Nanobody variants against a thiamine-binding domain protein

The binder covers two helical stretches and their adjoining loops on a thiamine-binding protein domain-containing protein from Acidaminobacter, a surface that mixes hydrophobic side chains with polar and charged ones. All structures and effects here are computed rather than measured, and real binding may differ.

Target sequence: MSSMGKAAGLVGAQVIFTPVQTSDVEAAVESALKVIHEFPLSIETNAMATLIRGDLETILDMVSALYKAMDSQGVFTLDIRLSNTCGI

Starting nanobody: QVQLQESGGGLVQSGGSLRLSCAASRNISNFHGMGWYRQAPGNQRELVASILGRSYKTYVDSVKGRFTISRDIAENTVYLQMNSLNPEDTAVYYCKGRALEGYEAVDYWGKGTQVTVSS

Folding the sequences together gives this model.
């Protein structure tokens, strides 16, 4: 069994990046995913969301970097749900 | 127009220290990755240190414990503090910034600054 159960500093995050008013929706989403994947986090993407596990400070670094990178490119909404329930 | 300009290179004796600076013409918080690379004569350009986002730092093994990368938003500058220099650190050092242009990742490079470490 994994040692990845609830431990100090282990955080789950659900990330939903939604481009708005852009003709390049696929490019925007693909670009956002590539930025997310540059960070040393456990990342799983499905049709509904990107699911992330890792260190809280690294997740917050990623969110800040993602927002700033995409802010220079276009209009979007970004939904982030953080939890400490990893392993329920 | 994005420009990166390195400064702080020079000649230093073995065991000495230098601090490299990379000034950017664009807000450095718009770069989701920044770093320092070096190239010695006859070699390929190699990563020395990088900073991803705000604070995630990576170093090549040969400089761990001796070099520190940092960024200063107020000065819009990325630094490389180089301590305990040895002749093998002699190279041209380049600043790199990675940002998005039209939803594509693009690397921007400075012109480089020479660091020469004498024995």
């Amino acid at each position: 069994m994994s040692s990845m159960g609830k431990a100090a500093g282990l955080v789950g995050a659900q990330v939903i990046f939604t481009p708005v008013q852009t003709s390049d929706v696929e490019a925007a989403v693909e670009s956002a995913l590539k930025v997310i994947h540059e960070f040393p986090l456990s990342i799983e993407t499905n049709a509904m969301a990107t699911l992330i596990r890792g260190d809280l400070e690294t997740i917050l670094d990623m969110v800040s970097a993602l927002y700033k990178a995409m802010d220079s490119q276009g209009v979007f909404t970004l939904d982030i749900r953080l939890s400490n329930t990893c392993g329920i | 127009q994005v420009q990166l300009q390195e400064s702080g290179g020079g000649l230093v004796q073995s065991g000495g220290s230098l601090r490299l600076s990379c000034a950017a013409s664009r807000n450095i918080s718009n770069f989701h990755g920044m770093g320092w690379y070096r190239q010695a004569p006859g070699n390929q350009r190699e990563l020395v240190a990088s900073i991803l986002g705000r604070s995630y730092k990576t170093y090549v093994d040969s400089v761990k414990g001796r070099f520190t990368i940092s960024r200063d938003i107020a000065e819009n500058t990325v630094y490389l503090q180089m301590n305990s220099l040895n002749p093998e650190d002699t190279a041209v050092y380049y600043c790199k910034g990675r940002a998005l242009e039209g939803y594509e990742a693009v690397d921007y490079w400075g012109k480089g600054t020479q660091v020469t470490v004498s024995s």

Numbering is sequential along each chain, not by an antibody scheme. Every mutation is in the binder, and each variant is made from and compared with the template, the best design so far. At the start, the binder's CDR3 lies against the target helices around Ser31, Val35 and Gln73, its CDR2 spans target Phe39, Pro40 and Asp61, and its CDR1 meets target Val35 and Glu38.

Variant 1. p.Ser55Arg replaces a CDR2 serine that hydrogen bonds to target Asp61. Computed binding is about the same, and the template stays. Arg55 forms a salt bridge with target Glu57 and bonds to Asp61 through its backbone. A cation suits this acidic patch, but an exposed ion pair may barely repay the cost of shedding water and ordering a long side chain.

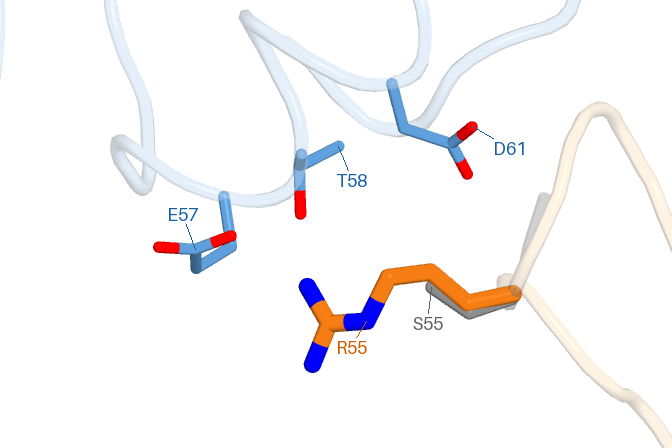
p.Ser55Arg beside target Glu57, Thr58 and Asp61, with the old side chain gray, the new one orange and target residues blue. Dashes in these pictures mark polar contacts in a single prediction; the text goes by what most predictions agree on, which may be fewer bonds.

Variant 2. p.Ser55Lys is paired with p.Tyr103Leu. Ser55 bonds to target Asp61, while Tyr103 in CDR3 touches target Asp24, Ala27, Ala28, Ser31, Met70 and Gln73. The predicted effect is strongly negative. No reliable binding position emerges, so there are no new contacts to read. Leucine may cover too little of the ring's footprint, but the two mutations cannot be separated.

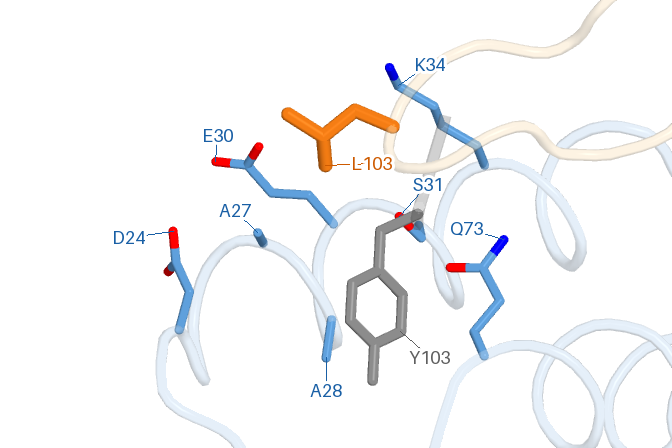
p.Tyr103Leu near target Asp24, Ala27, Ala28, Ser31 and Gln73.

Variant 3. p.Ser55Tyr and p.Tyr103Arg change the same two residues, the serine at target Asp61 and the tyrosine spanning target Asp24 to Gln73. Computed binding goes down, and the placement of the binder is uncertain. Arginine may be a poor match for the target's alanines and methionine, though this pair alone cannot show it.

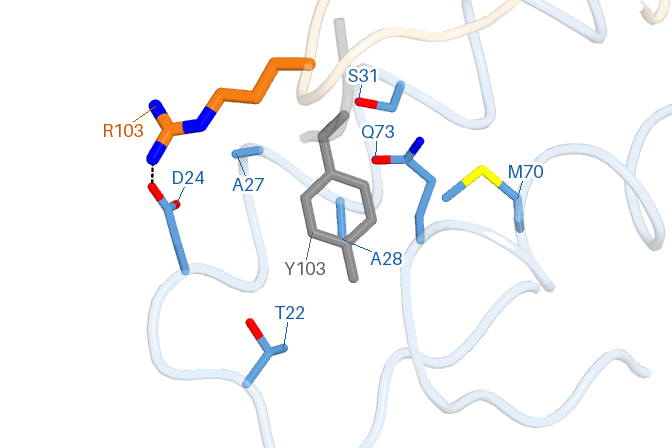
p.Tyr103Arg among target Asp24, Ala27, Ala28, Met70 and Gln73.

Variant 4. p.Arg54Trp swaps a CDR2 arginine, salt-bridged to target Asp61, for a large aromatic residue. The predicted effect is neutral, and the template is unchanged. Trp54 rests against target Asp61 and Ser64, and binder Asn30 gains contact with target Lys68. Either the salt bridge contributes little or the new packing makes up for it.

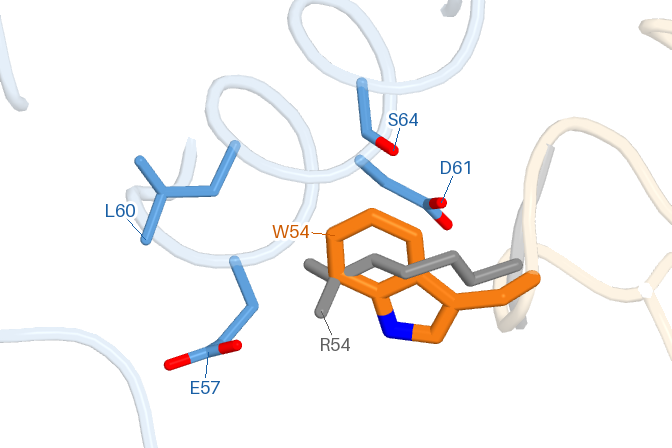
p.Arg54Trp beside target Leu60, Asp61 and Ser64.

Variant 5. p.Arg54Asn comes with p.Ala105Gln. Arg54 pairs with target Asp61, and Ala105 in CDR3 has no consistent contact. Computed binding goes up, making this the template. Asn54 bonds to Asp61 through its backbone, and Gln105 hydrogen bonds to target Glu38. Binder Leu100 gains contact with target Ser31, while the bonds from binder His32 to Glu38 and binder Tyr103 to Ser31 disappear. Glutamine's longer, polar side chain plausibly helps by reaching the helix, but the credit belongs to the pair.

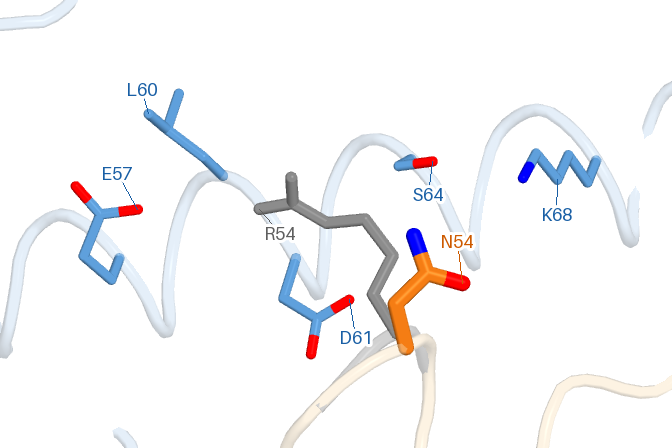
p.Arg54Asn near target Glu57, Asp61 and Ser64.

Variant 6. p.Ser55Tyr, now alone, replaces a serine that bonds to target Asp61 through both side chain and backbone. Computed binding holds level, and the serine stays. Tyr55 keeps the backbone bond and leans against Asp61, while binder Leu100 loses touch with target Met70. The hydroxyl bond seems replaceable, which turns suspicion toward position 103 in variant 3.

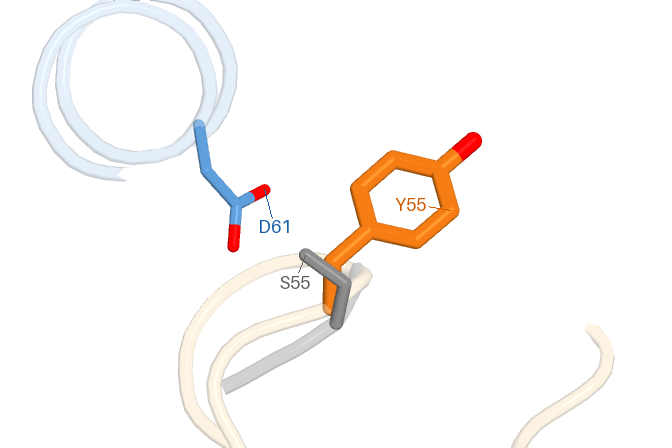
p.Ser55Tyr next to target Asp61.

Variant 7. p.Tyr103Gly removes the side chain that lies against target Ala27, Ala28, Met70 and Gln73. The predicted effect is negative and large. Gly103 makes only backbone bonds, to target Ser31 and Gln73, and binder Leu100 loses target Met70. Binder Glu104 and Gln105 pick up polar contacts with target Lys34, and binder Ile73 touches target Lys68. These apparently cannot replace the surface buried by the ring, and glycine may also loosen the loop.

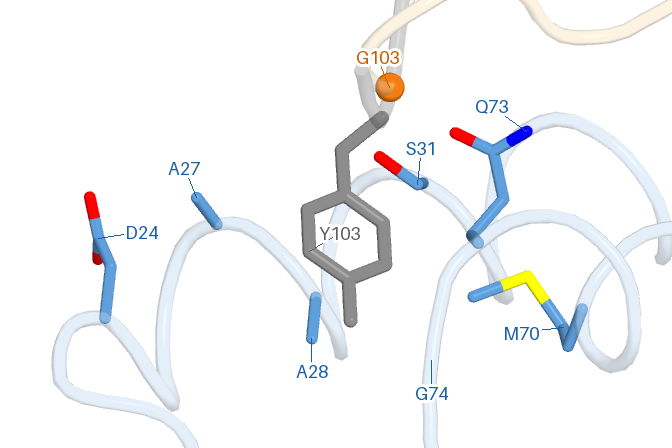
p.Tyr103Gly with target Ala27, Ala28, Ser31, Met70 and Gln73.

Variant 8. p.Leu52Val shortens a CDR2 side chain that touches target Glu38 and Phe39. The predicted effect is positive, and the template takes on the valine. Val52 touches the same residues, so the contacts do not explain the gain. A compact, beta-branched side chain may fit more easily against the phenylalanine or steady the start of CDR2.

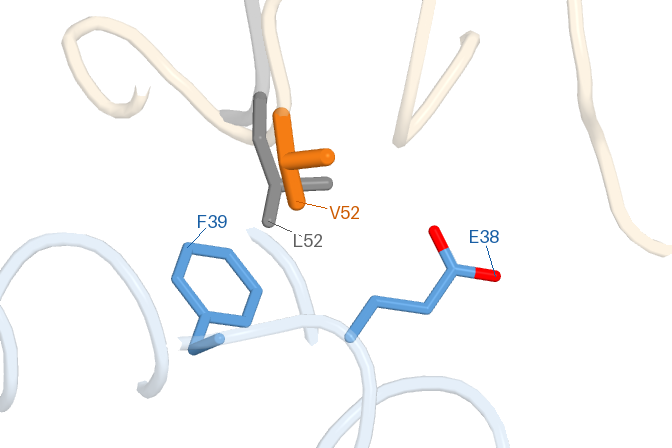
p.Leu52Val against target Glu38 and Phe39.

Variant 9. p.Tyr56Leu is combined with p.Arg98Gln. Tyr56 in CDR2 rests on target Pro40, and Arg98 in CDR3 forms a salt bridge with target Glu38. Computed binding goes down sharply, with no dependable arrangement of the complex. Aromatic rings stack well on proline, and glutamine lacks the charge to pair with glutamate, so either loss or both could be responsible.

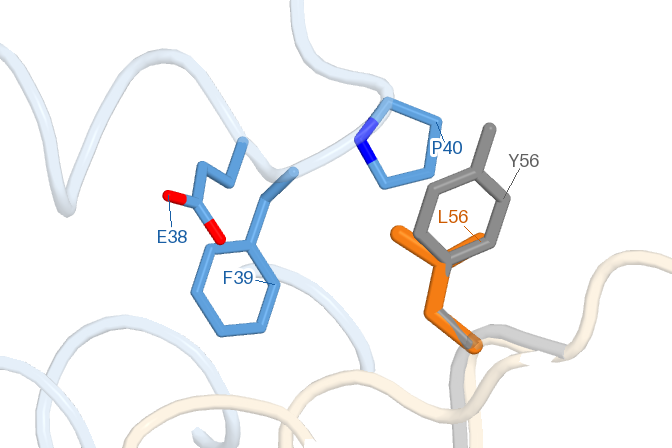
p.Tyr56Leu near target Glu38, Phe39 and Pro40, with the variant laid onto the template's pose.

Variant 10. p.Leu100Ile moves the branch point of a CDR3 side chain that touches target Ser31, Val35, Ala69, Met70 and Gln73. Computed binding goes up, and this variant becomes the template. Ile100 keeps all of these except Ala69, along with the backbone bond to Gln73, and binder Ser29 gains a hydrogen bond to target Ser72. Isoleucine's shape probably suits the hydrophobic patch between the helices better.

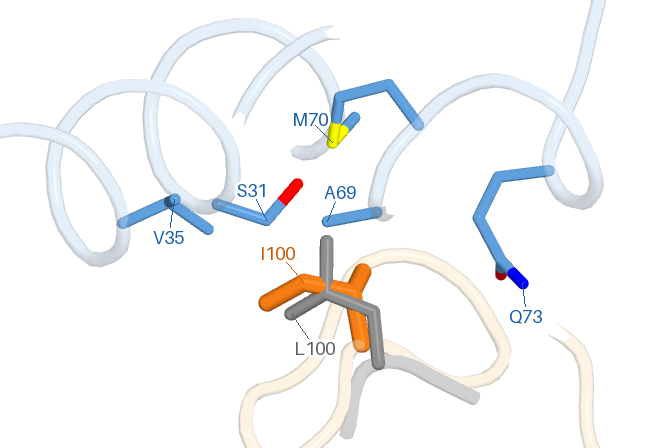
p.Leu100Ile among target Ser31, Val35, Ala69, Met70 and Gln73.

Variant 11. p.Gly53Asp and p.Tyr56His both alter CDR2. Gly53 only grazes target Phe39, Asp61 and Ala65, and Tyr56 lies on target Pro40. The predicted effect is heavily negative, and the binder has no trustworthy placement. Aspartate could crowd a tight spot and repel Asp61, while histidine offers the proline a smaller, more polar ring. Neither cause is isolated.

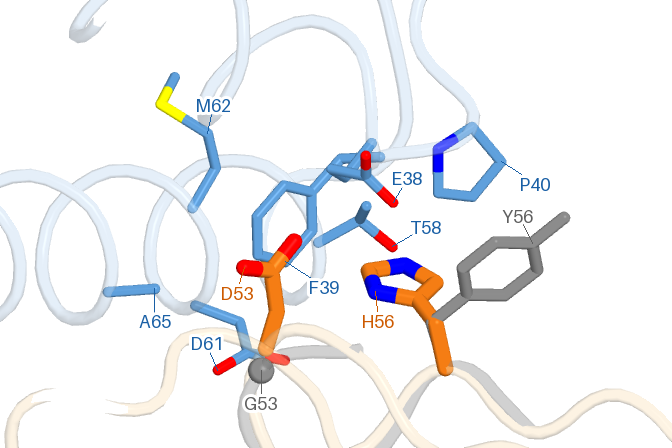
p.Tyr56His and p.Gly53Asp near target Phe39, Pro40, Asp61 and Ala65, with the variant laid onto the template's pose.

Variant 12. p.Ser29Ala removes the CDR1 hydroxyl that bonds to target Ser72. Computed binding is essentially unchanged, so the template stands. Ala29 makes no lasting contact. The bond appears dispensable, which suggests that it is not the source of the gain in variant 10.

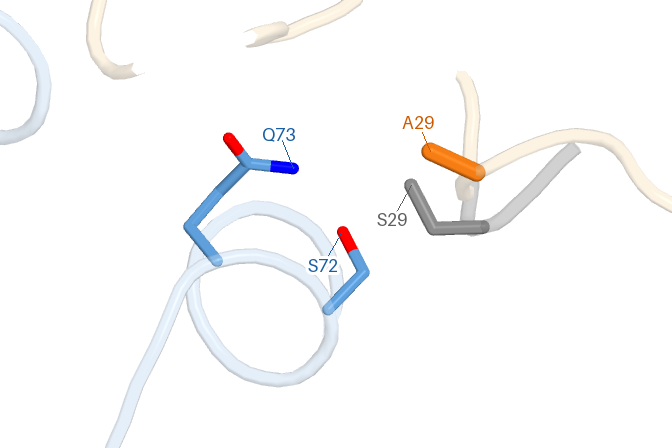
p.Ser29Ala near target Ser72 and Gln73.

Variant 13. p.Asn30Met replaces a CDR1 asparagine that touches target Lys68. The predicted effect is negligible, and asparagine is retained. Met30 touches the same lysine, and binder Ser29 loses its bond to target Ser72. Against a flexible lysine, a more hydrophobic side chain probably finds little extra to bury.

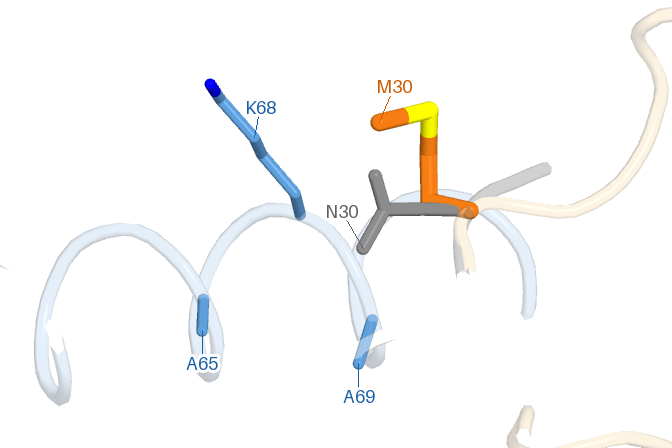
p.Asn30Met beside target Ala65, Lys68 and Ala69.

Variant 14. p.Tyr103Arg, this time alone, replaces a tyrosine that touches target Asp24, Ala27, Ala28, Met70 and Gln73 and bonds to the Gln73 backbone. Computed binding goes down. Arg103 still reaches Asp24 and Ala27 and bonds to target Ser31 through its backbone, but loses Ala28, Met70 and Gln73. No salt bridge with Asp24 appears. The site seems to favor a broad ring over a flexible cation, consistent with variant 3.

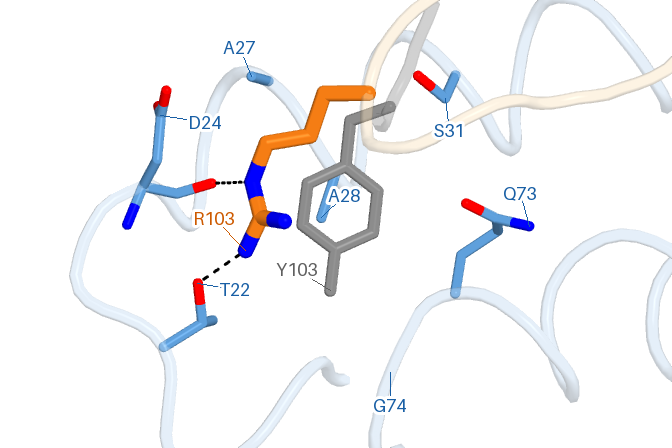
p.Tyr103Arg with target Asp24, Ala27, Ala28, Ser31 and Gln73.

Variant 15. p.Ile100Arg puts a charged residue where isoleucine meets target Ser31, Val35, Met70 and Gln73. A large negative effect is predicted, and no credible complex is found. Arginine would probably have to bury its charge among nonpolar side chains or force CDR3 away from the helices.

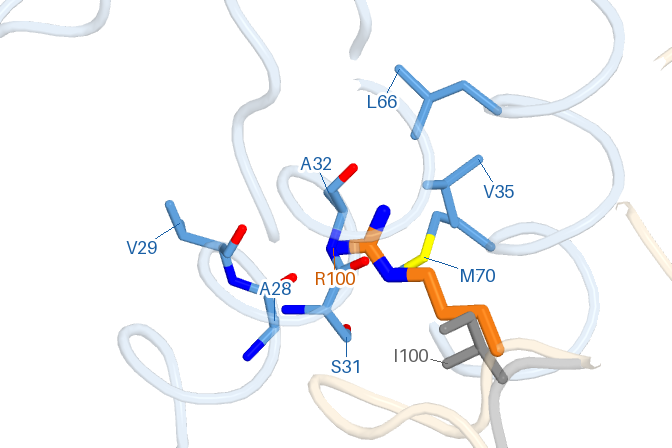
p.Ile100Arg among target Ser31, Ala32, Val35, Leu66 and Met70, with the variant laid onto the template's pose.

Variant 16. p.Tyr103Thr accompanies p.Gln105His. Tyr103 covers the patch around target Ala28 and Met70, and Gln105, in the current template, rests against target Lys34. Computed binding goes down steeply. Thr103 contacts target Ala27, Glu30 and Lys34, His105 bonds to target Glu38, and binder Glu104 pairs with Lys34. Binder Ile100 trades target Met70 and Gln73 for Lys34. CDR3 appears to slide off its hydrophobic seat, plausibly for lack of the ring, though histidine may contribute.

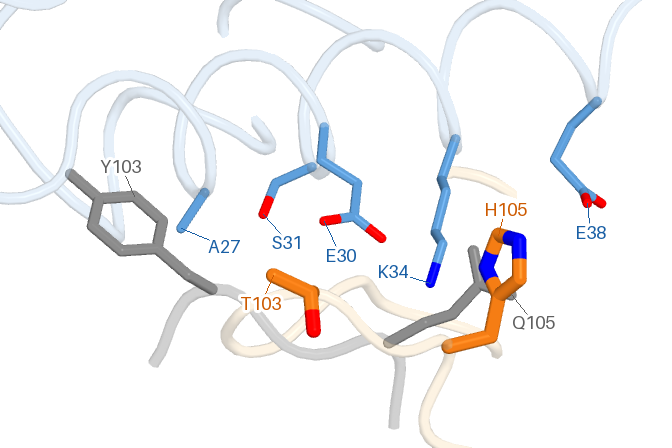
p.Tyr103Thr and p.Gln105His near target Ala27, Glu30, Lys34 and Glu38, with the old binder laid onto the new pose.

Variant 17. p.Tyr103Ile puts an aliphatic side chain in place of the ring that stretches from target Asp24 to Gln73. The predicted effect is negative. Ile103 packs only against target Ala27 and bonds to target Ser31 through its backbone, while binder Ser29 loses its bond to target Ser72. Hydrophobicity alone seems insufficient without tyrosine's reach, flat face and hydroxyl.

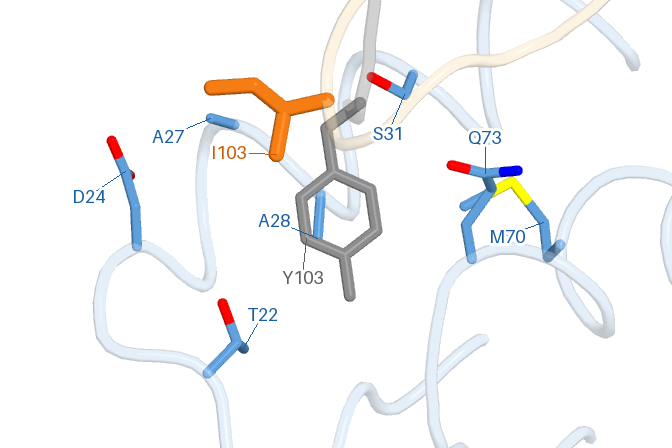
p.Tyr103Ile with target Ala27, Ala28, Ser31, Met70 and Gln73.

Variant 18. p.Asn54Arg and p.Gln105Glu change an asparagine whose backbone bonds to target Asp61 and a glutamine that touches target Lys34. Computed binding barely moves, and the template stays. Arg54 keeps the backbone bond and lies against Asp61. Glu105 still touches Lys34 but sits near the like charge of target Glu38, to which binder His32 bonds again. Both positions may be tolerant, or opposing effects may cancel.

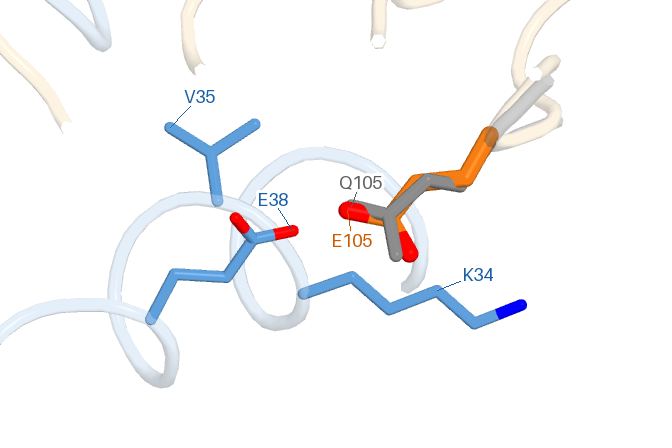
p.Gln105Glu beside target Lys34, Val35 and Glu38.

Variant 19. p.Ser29Lys is paired with p.Ser55Ala. Ser29 bonds to target Ser72, and Ser55 bonds through its backbone to target Asp61. The predicted effect is markedly negative. Lys29 finds no steady partner, and Ala55 keeps the backbone bond. Binder Ile100 loses target Met70, and binder Gln105 loses target Lys34. Each position has tolerated other substitutions, and the local contacts do not explain so large a drop.

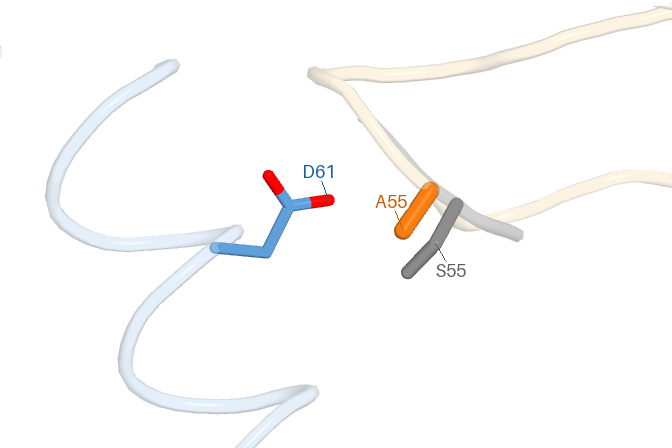
p.Ser55Ala next to target Asp61.

The best design is variant 10, carrying p.Leu52Val, p.Arg54Asn, p.Leu100Ile and p.Ala105Gln. Its computed binding is far above that of the starting nanobody, and its interface is predicted with confidence.

Final nanobody: QVQLQESGGGLVQSGGSLRLSCAASRNISNFHGMGWYRQAPGNQRELVASIVGNSYKTYVDSVKGRFTISRDIAENTVYLQMNSLNPEDTAVYYCKGRAIEGYEQVDYWGKGTQVTVSS

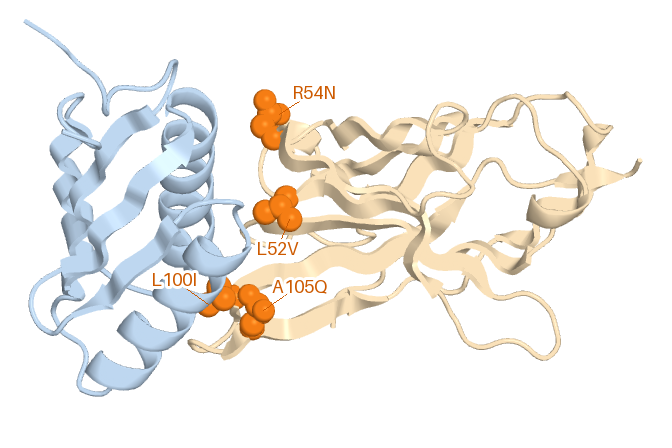
The whole final complex, with the target pale blue, the binder pale orange and side chains that differ from the start as orange spheres.

The predictions favor a binder anchored by CDR3. Position 100 wants a branched hydrophobic side chain against target Val35 and Met70, with isoleucine ahead of leucine. Position 103 wants tyrosine, covering target Ala27, Ala28 and Met70 and bonding to the Gln73 backbone. Every replacement tried there, none of them aromatic, comes with weaker computed binding. In CDR2, compact Val52 is favored against target Phe39.

Binder Tyr56 on target Pro40, Arg98 paired with target Glu38, and the small Gly53 are worth keeping, although they are only tested in double mutants. Asn54 and Gln105 are favored as a pair. Binder positions 29, 30, 54 and 55 each accept some substitutions without a predicted gain, but Lys29 together with Ala55 fares badly. Above all, the predictions argue against arginine at 100, losing the ring at 103, and trading packing between the helices for exposed polar contacts.